# Substitutions in a minibinder against a UBP-type domain

The target is a UBP-type domain-containing protein from Actinomycetes.

Target sequence: MRDHSDHAGQAFTLRSMNGCPHAAELPTPEPSPRWETCPDCLESGQHPVQLRLCLSCGNVGCCDSSAGRHATKHAGDTGHQVMRSFQPGESWRWCYSCQSLV

Starting binder sequence: MTKEEIKEILYEYFGEEAERSLRLNKKRVEDNIDEMIENGLSEEEVREIFRVMKEKFGSGDIAMMMKGILKKYLAEKKARQ

Here is the predicted structure of the unmutated complex.
Amino acid sequence: MRDHSDHAGQAFTLRSMNGCPHAAELPTPEPSPRWETCPDCLESGQHPVQLRLCLSCGNVGCCDSSAGRHATKHAGDTGHQVMRSFQPGESWRWCYSCQSLV
Amino acid sequence: MTKEEIKEILYEYFGEEAERSLRLNKKRVEDNIDEMIENGLSEEEVREIFRVMKEKFGSGDIAMMMKGILKKYLAEKKARQ
């Protein structure tokens, strides 16, 4: 997912943040997803709005627009800082401690 | 711009998802809006940020994406000075 907007038109690009130490420490290759959906949502009877994949361990949790916010909860519980979208066709990554796309 | 004006634009781009984010993640969303105001962003700049958010990230993490996109936008704006 490469944004081709130039600096004068669309103003900015969505490049990975340079200098994020948590992204530099991620396993290569990325972990296999442990689940196809958010298991915490299934256990609680909640509907995940969107899914996220923890790039440290492969956990799958729901997004912050979901009632459970299980991906953010997982990051807090484990200290794993980097997740990516687990939606089809999306590849963006986020670091919770840097509060930025990485 | 005012906080109310920026919220109205957020609703324009995200509808029900903006309401959900303001209900579930109120402080985070409002802090992002305050930062936009503090940095003097124009309506055009706010709309550009929300357009990029919607086109690239959908609506699942509005508060998170506002923070990340705003941070990158301001960094790129400063780099051109």

Every structure and outcome here reflects a computed view of the interface, not a laboratory measurement.

## 1. Mutant K67H

Binder Lys67, in helix 5, only grazes target Gln99. With K67H, binding is expected to fall sharply relative to the starting design. The mutant cannot be placed reliably on the target, a loss that the lysine's slight contact does not explain.

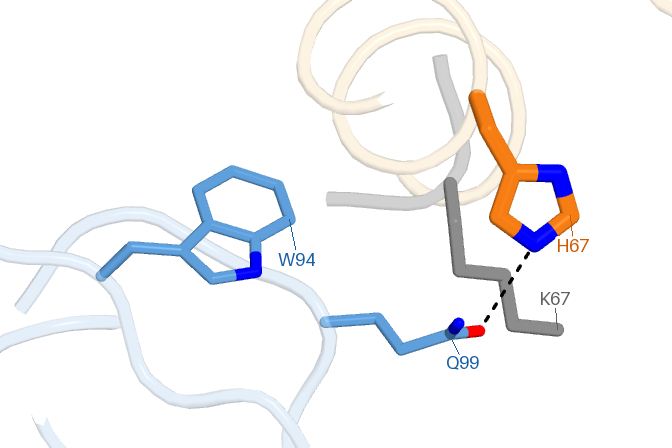
K67H near target Trp94 and Gln99, with the old side chain gray, the new one orange and target residues blue. Only one of the repeated predictions is pictured each time, with dashes for its possible hydrogen bonds; the text goes by what most predictions agree on, which may be fewer bonds.

## 2. Mutant D61N

Binder Asp61, in a loop, forms a salt bridge with target Arg52, touches Cys63 and hydrogen-bonds to the backbone of Asp64, despite their like charges. D61N presumably makes the binder far inferior to the working design, still the starting sequence. No dependable binding arrangement emerges. Asparagine keeps the shape but removes the charge, suggesting that pairing with Arg52 outweighs any repulsion from Asp64.

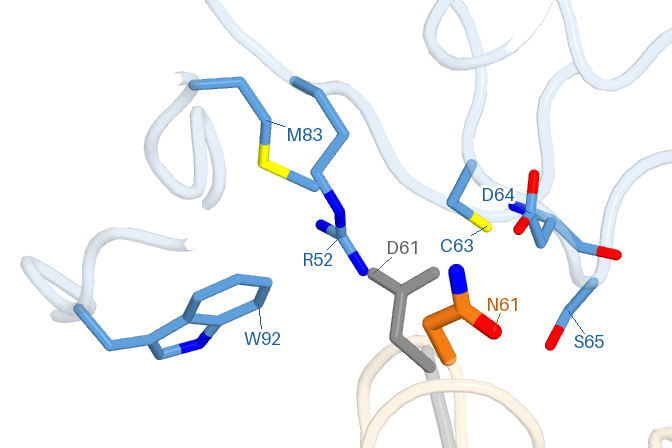
D61N with target Arg52, Cys63, Asp64 and Ser65.

## 3. Mutant R20L with M64V

Binder Arg20, in helix 2, rests against target Ser65, while binder Met64, in helix 5, lies against target Met83, Trp94 and Tyr96. With R20L and M64V, predicted binding appears greatly diminished. The placement becomes uncertain. Valine may be too short to reach methionine's hydrophobic partners, but the effects of the substitutions cannot be separated.

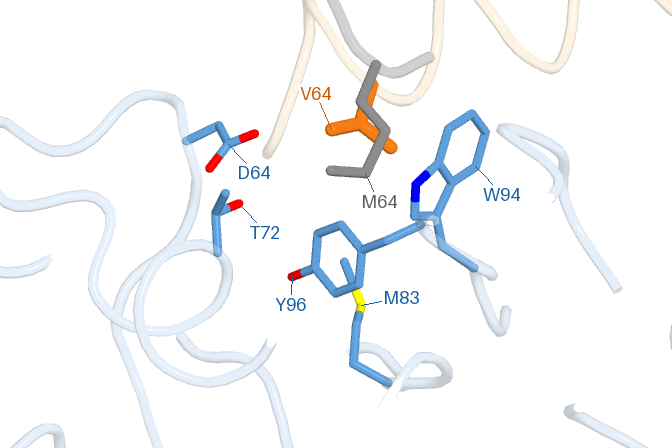
M64V with target Met83, Trp94 and Tyr96.

## 4. Mutant G60S

Binder Gly60, in the loop beside Asp61, hydrogen-bonds through its backbone to target Ser65. For G60S, the computed result is a loss in binding relative to the working design. The complex has no reliable geometry. Glycine permits close approach and unusual backbone angles, and even a small side chain may interfere with either.

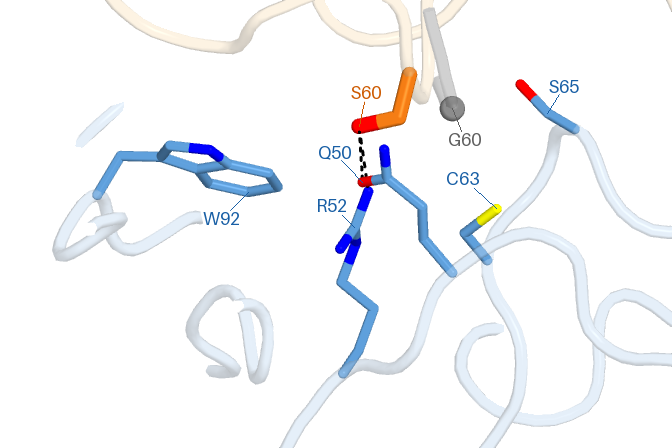
G60S with target Gln50, Arg52, Cys63 and Ser65.

## 5. Mutant I49F with K72L

Binder Ile49, in helix 4, has no lasting target contact. Binder Lys72, in helix 5, touches target Leu14 and hydrogen-bonds to the backbone of Arg15. Following I49F and K72L, predicted binding is essentially unaltered. Phe49 also lacks a lasting contact, while Leu72 meets target Phe12 in place of lysine's partners. New hydrophobic contact may offset the lost hydrogen bond, though I49F could also contribute. Neither substitution is kept.

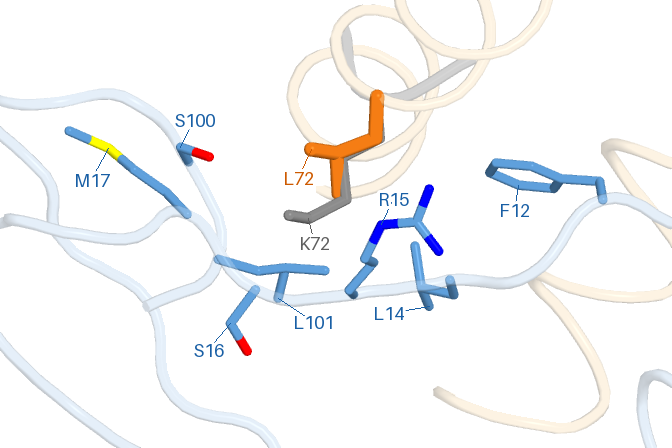
K72L with target Phe12, Leu14 and Arg15.

## 6. Mutant K72Q

K72Q replaces the same binder lysine, with its contacts to target Leu14 and the Arg15 backbone. Binding is expected to increase relative to the working design. Gln72 lies against target Phe12 and Leu14 and hydrogen-bonds to the backbones of Thr13 and Arg15. Binder Glu76 also gains a salt bridge with Arg15. A neutral amide, able to donate and accept hydrogen bonds, probably suits this loop backbone without placing a positive charge near the arginine. K72Q enters the working design.

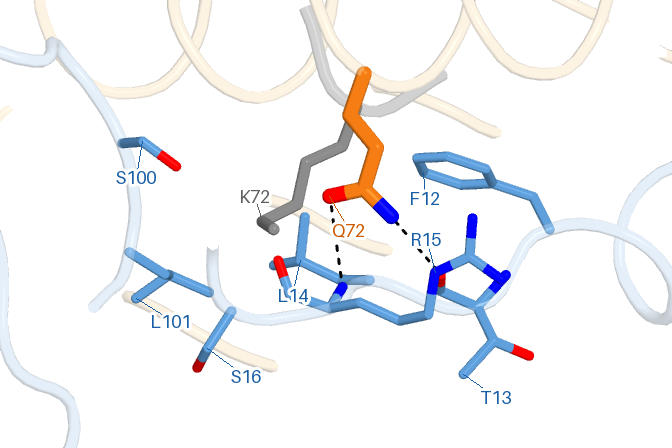
K72Q with target Phe12, Thr13, Leu14 and Arg15.

## 7. Mutant Q72M

Binder Gln72 combines packing with hydrogen bonds to the target's Thr13 and Arg15 backbones. Q72M presumably makes the binder inferior to the working design. Met72 touches target Phe12, Leu14, Arg15 and Leu101, but the hydrogen bonds disappear, as does binder Glu76's salt bridge. Broader packing apparently cannot replace those polar interactions, so glutamine stays.

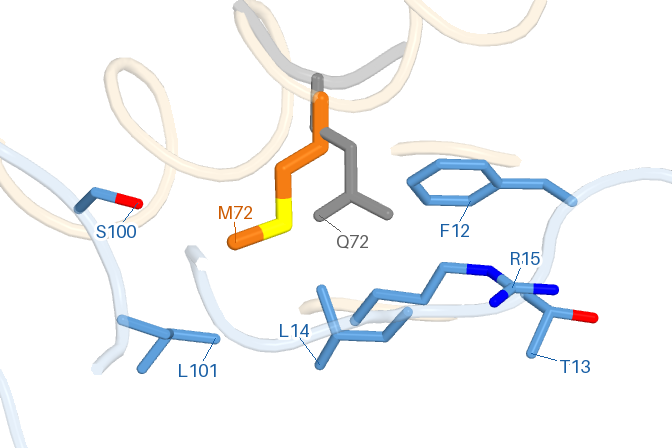
Q72M with target Phe12, Thr13, Leu14, Arg15 and Leu101.

## 8. Mutant M65R

Binder Met65, in helix 5, sits against target Trp92 and Trp94. In the presence of M65R, modelled binding appears severely diminished. No trustworthy placement is found. Although arginine can stack on tryptophan, burying its charge here is probably too costly.

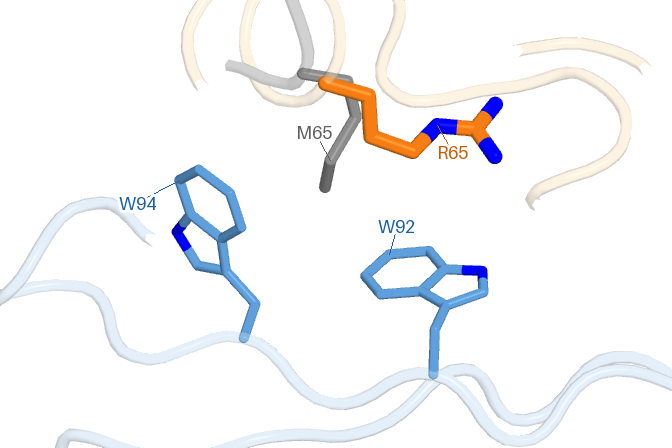
M65R with target Trp92 and Trp94.

## 9. Mutant I69N

Binder Ile69, in helix 5, contacts target Phe12 and Leu14. The predicted result for I69N is a large loss in binding relative to the working design. Asn69 retains only Leu14, and binder Asn25 loses its hydrogen bond to target Arg69. A polar amide is likely a poor cover for this hydrophobic patch.

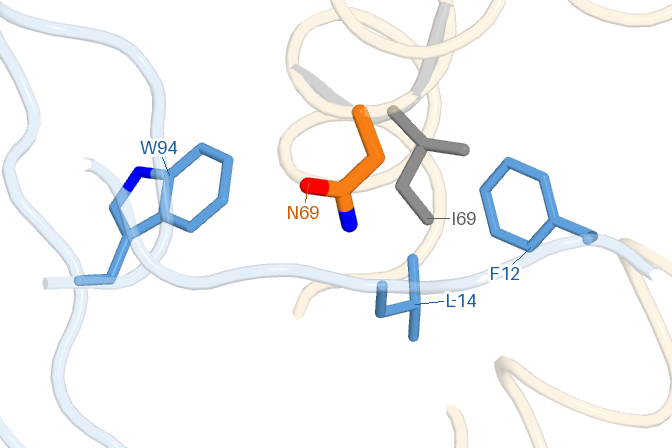
I69N with target Phe12, Leu14 and Trp94.

## 10. Mutant G60E

G60E changes the binder glycine whose backbone bonds to target Ser65. Following this substitution, computed binding is reduced. Glu60 touches target Gln50 and hydrogen-bonds to Ser65, but glycine's backbone bonds are gone. Binder Ser59 also loses its bond to Ser65, while binder Asp61 gains one. Together with G60S, this suggests that the loop fits best without a side chain here.

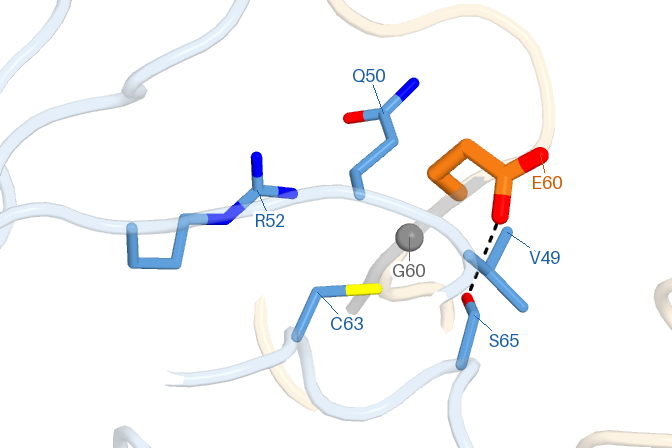
G60E with target Gln50, Arg52, Cys63 and Ser65.

## 11. Mutant E48T with M65I

Binder Glu48, in helix 4, touches target Phe12, and binder Met65 meets target Trp92 and Trp94. With E48T and M65I, binding is expected to increase relative to the working design. Thr48 keeps Phe12 and adds contact with target Gly9, including a hydrogen bond to its backbone. Ile65 keeps Trp94, while binder Glu76 loses its salt bridge. The shorter threonine may let the target loop settle closer, and isoleucine, unlike arginine, preserves a nonpolar surface. Neither can be credited alone, and both are carried forward.

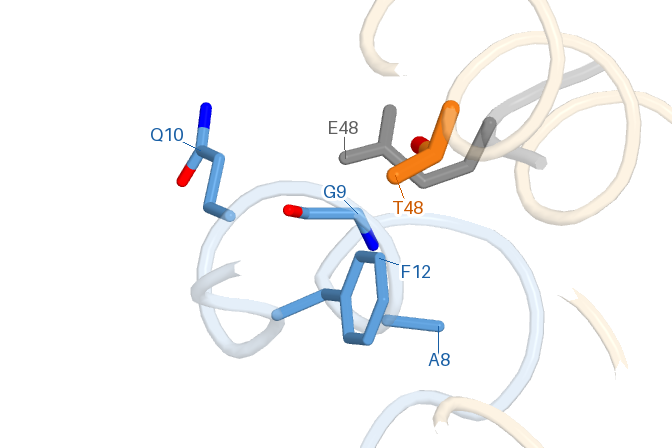
E48T with target Ala8, Gly9, Gln10 and Phe12.

## 12. Mutant R80K

Binder Arg80, at the end of helix 5, touches target Ala11. R80K presumably leaves binding on par with the working design. Lys80 holds no persistent contact, and binder Thr48 loses its packing against target Gly9, while binder Ile65 picks up target Trp92. The Ala11 contact seems dispensable. The substitution is not kept.

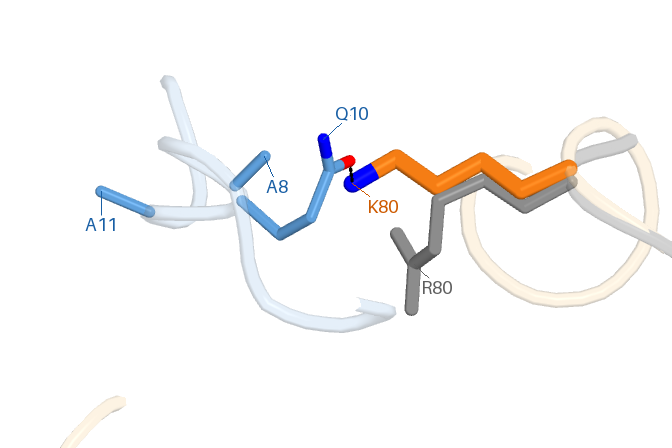
R80K with target Ala8, Gln10 and Ala11.

## 13. Mutant S21D

Binder Ser21, in helix 2, makes no consistent target contact. In the presence of S21D, predicted binding appears enhanced. Asp21 touches and hydrogen-bonds to target Ser65, which also gains a bond from binder Asp61's backbone and loses contact with binder Arg20. The carboxylate probably supplies an acceptor that reaches farther than the original hydroxyl. S21D joins the working design.

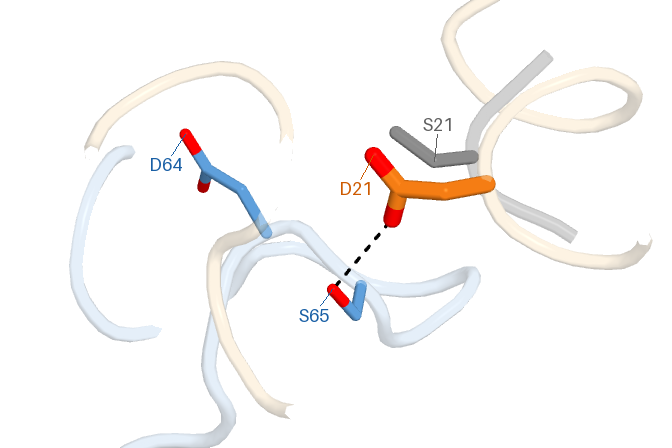
S21D with target Asp64 and Ser65.

## 14. Mutant D21I

Binder Asp21 is hydrogen-bonded to target Ser65. For D21I, the computed result is a large loss in binding relative to the working design. Ile21 only brushes Ser65. Backbone bonds to that serine shift from binder Asp61 to Ser59 and Gly60, and binder Met64 loses target Met83. Isoleucine's side chain cannot hydrogen-bond, and its branched bulk may disturb the fit at this polar site.

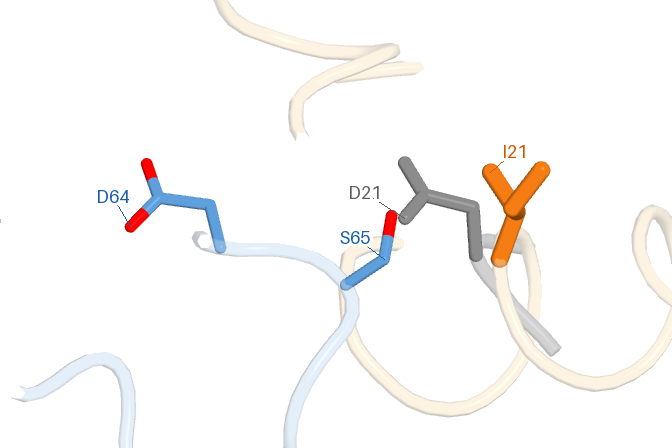
D21I with target Asp64 and Ser65.

## 15. Mutant Y73A with R80A

In binder helix 5, Tyr73 touches target Phe12 and hydrogen-bonds to the Gly9 backbone, while Arg80 now has no stable partner. Following Y73A and R80A, modelled binding is about unchanged. Ala73 still meets Phe12 but loses the hydrogen bond, and Ala80 skims target Gln10. Binder Gln72 regains a bond to the target's Thr13 backbone, which may compensate. Neither large side chain seems essential, but the pair is not adopted.

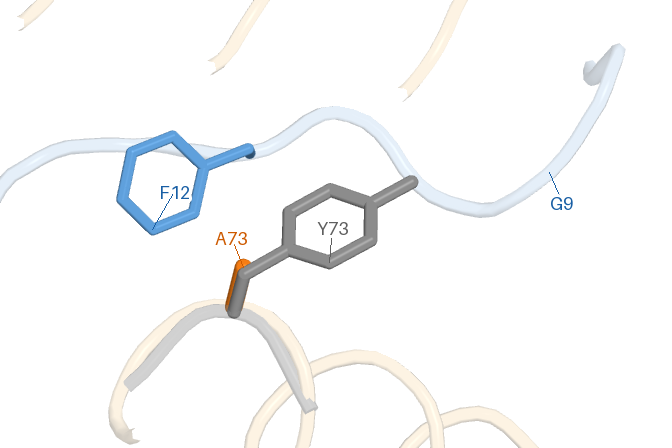
Y73A with target Gly9 and Phe12.

## 16. Mutant D21P with K71F

Binder Asp21 bonds to target Ser65, and binder Lys71, in helix 5, now only lightly contacts target Cys98 and Gln99. With D21P and K71F, binding is expected to decrease relative to the working design. Pro21 hardly reaches Ser65, Phe71 finds no lasting partner, and the loop's backbone bonds shift much as with D21I. Losing aspartate's hydrogen bond is a plausible cause, although K71F may contribute.

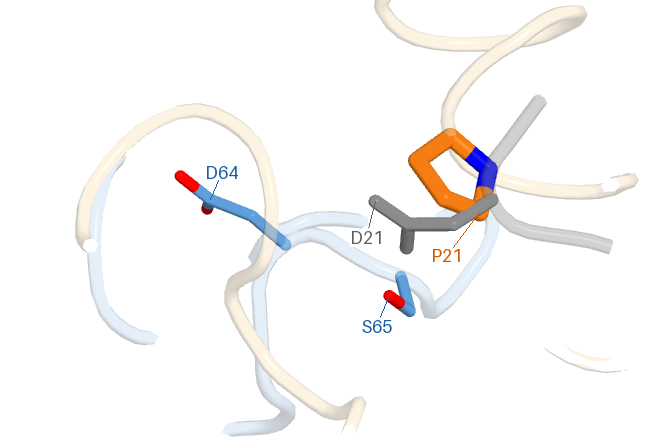
D21P with target Asp64 and Ser65.

## The final design

The best design is the mutant from section 13, carrying S21D, E48T, M65I and K72Q. It is predicted to bind far better than the starting design, with a confidently modelled interface.

Final binder sequence: MTKEEIKEILYEYFGEEAERDLRLNKKRVEDNIDEMIENGLSEEEVRTIFRVMKEKFGSGDIAMIMKGILKQYLAEKKARQ

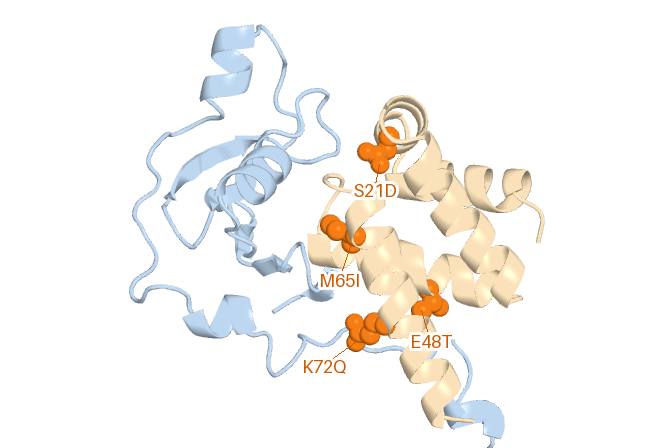
The final complex, with the target pale blue, the binder pale orange and side chains that differ from the start shown as orange spheres.

## What the predictions favor

At the target's polar patch, the predictions favor binder Asp61 opposite Arg52, a short hydrogen-bond acceptor such as Asp21 facing Ser65, and glycine at binder position 60. Binder Asn25 and Arg28 also engage target Asp64, but their importance is untested.

The target's hydrophobic surfaces appear to want nonpolar partners: binder Met64 against Met83, Trp94 and Tyr96, Ile65 against Trp92 and Trp94, and Ile69 against Phe12 and Leu14. Binder Val52 and Phe57, never varied, extend this packing. Beside the target's Phe12 loop, glutamine is favored at binder position 72, although its bonds to the backbone come and go between models and are absent from the final one. Binder Thr48 is supported only together with Ile65, while positions 73 and 80 look tolerant.

The predictions argue against neutralizing binder Asp61, adding a side chain at 60, or placing histidine at 67. They also disfavor a positive charge at 65, a polar amide at 69, and nonpolar replacements for Asp21 or Gln72.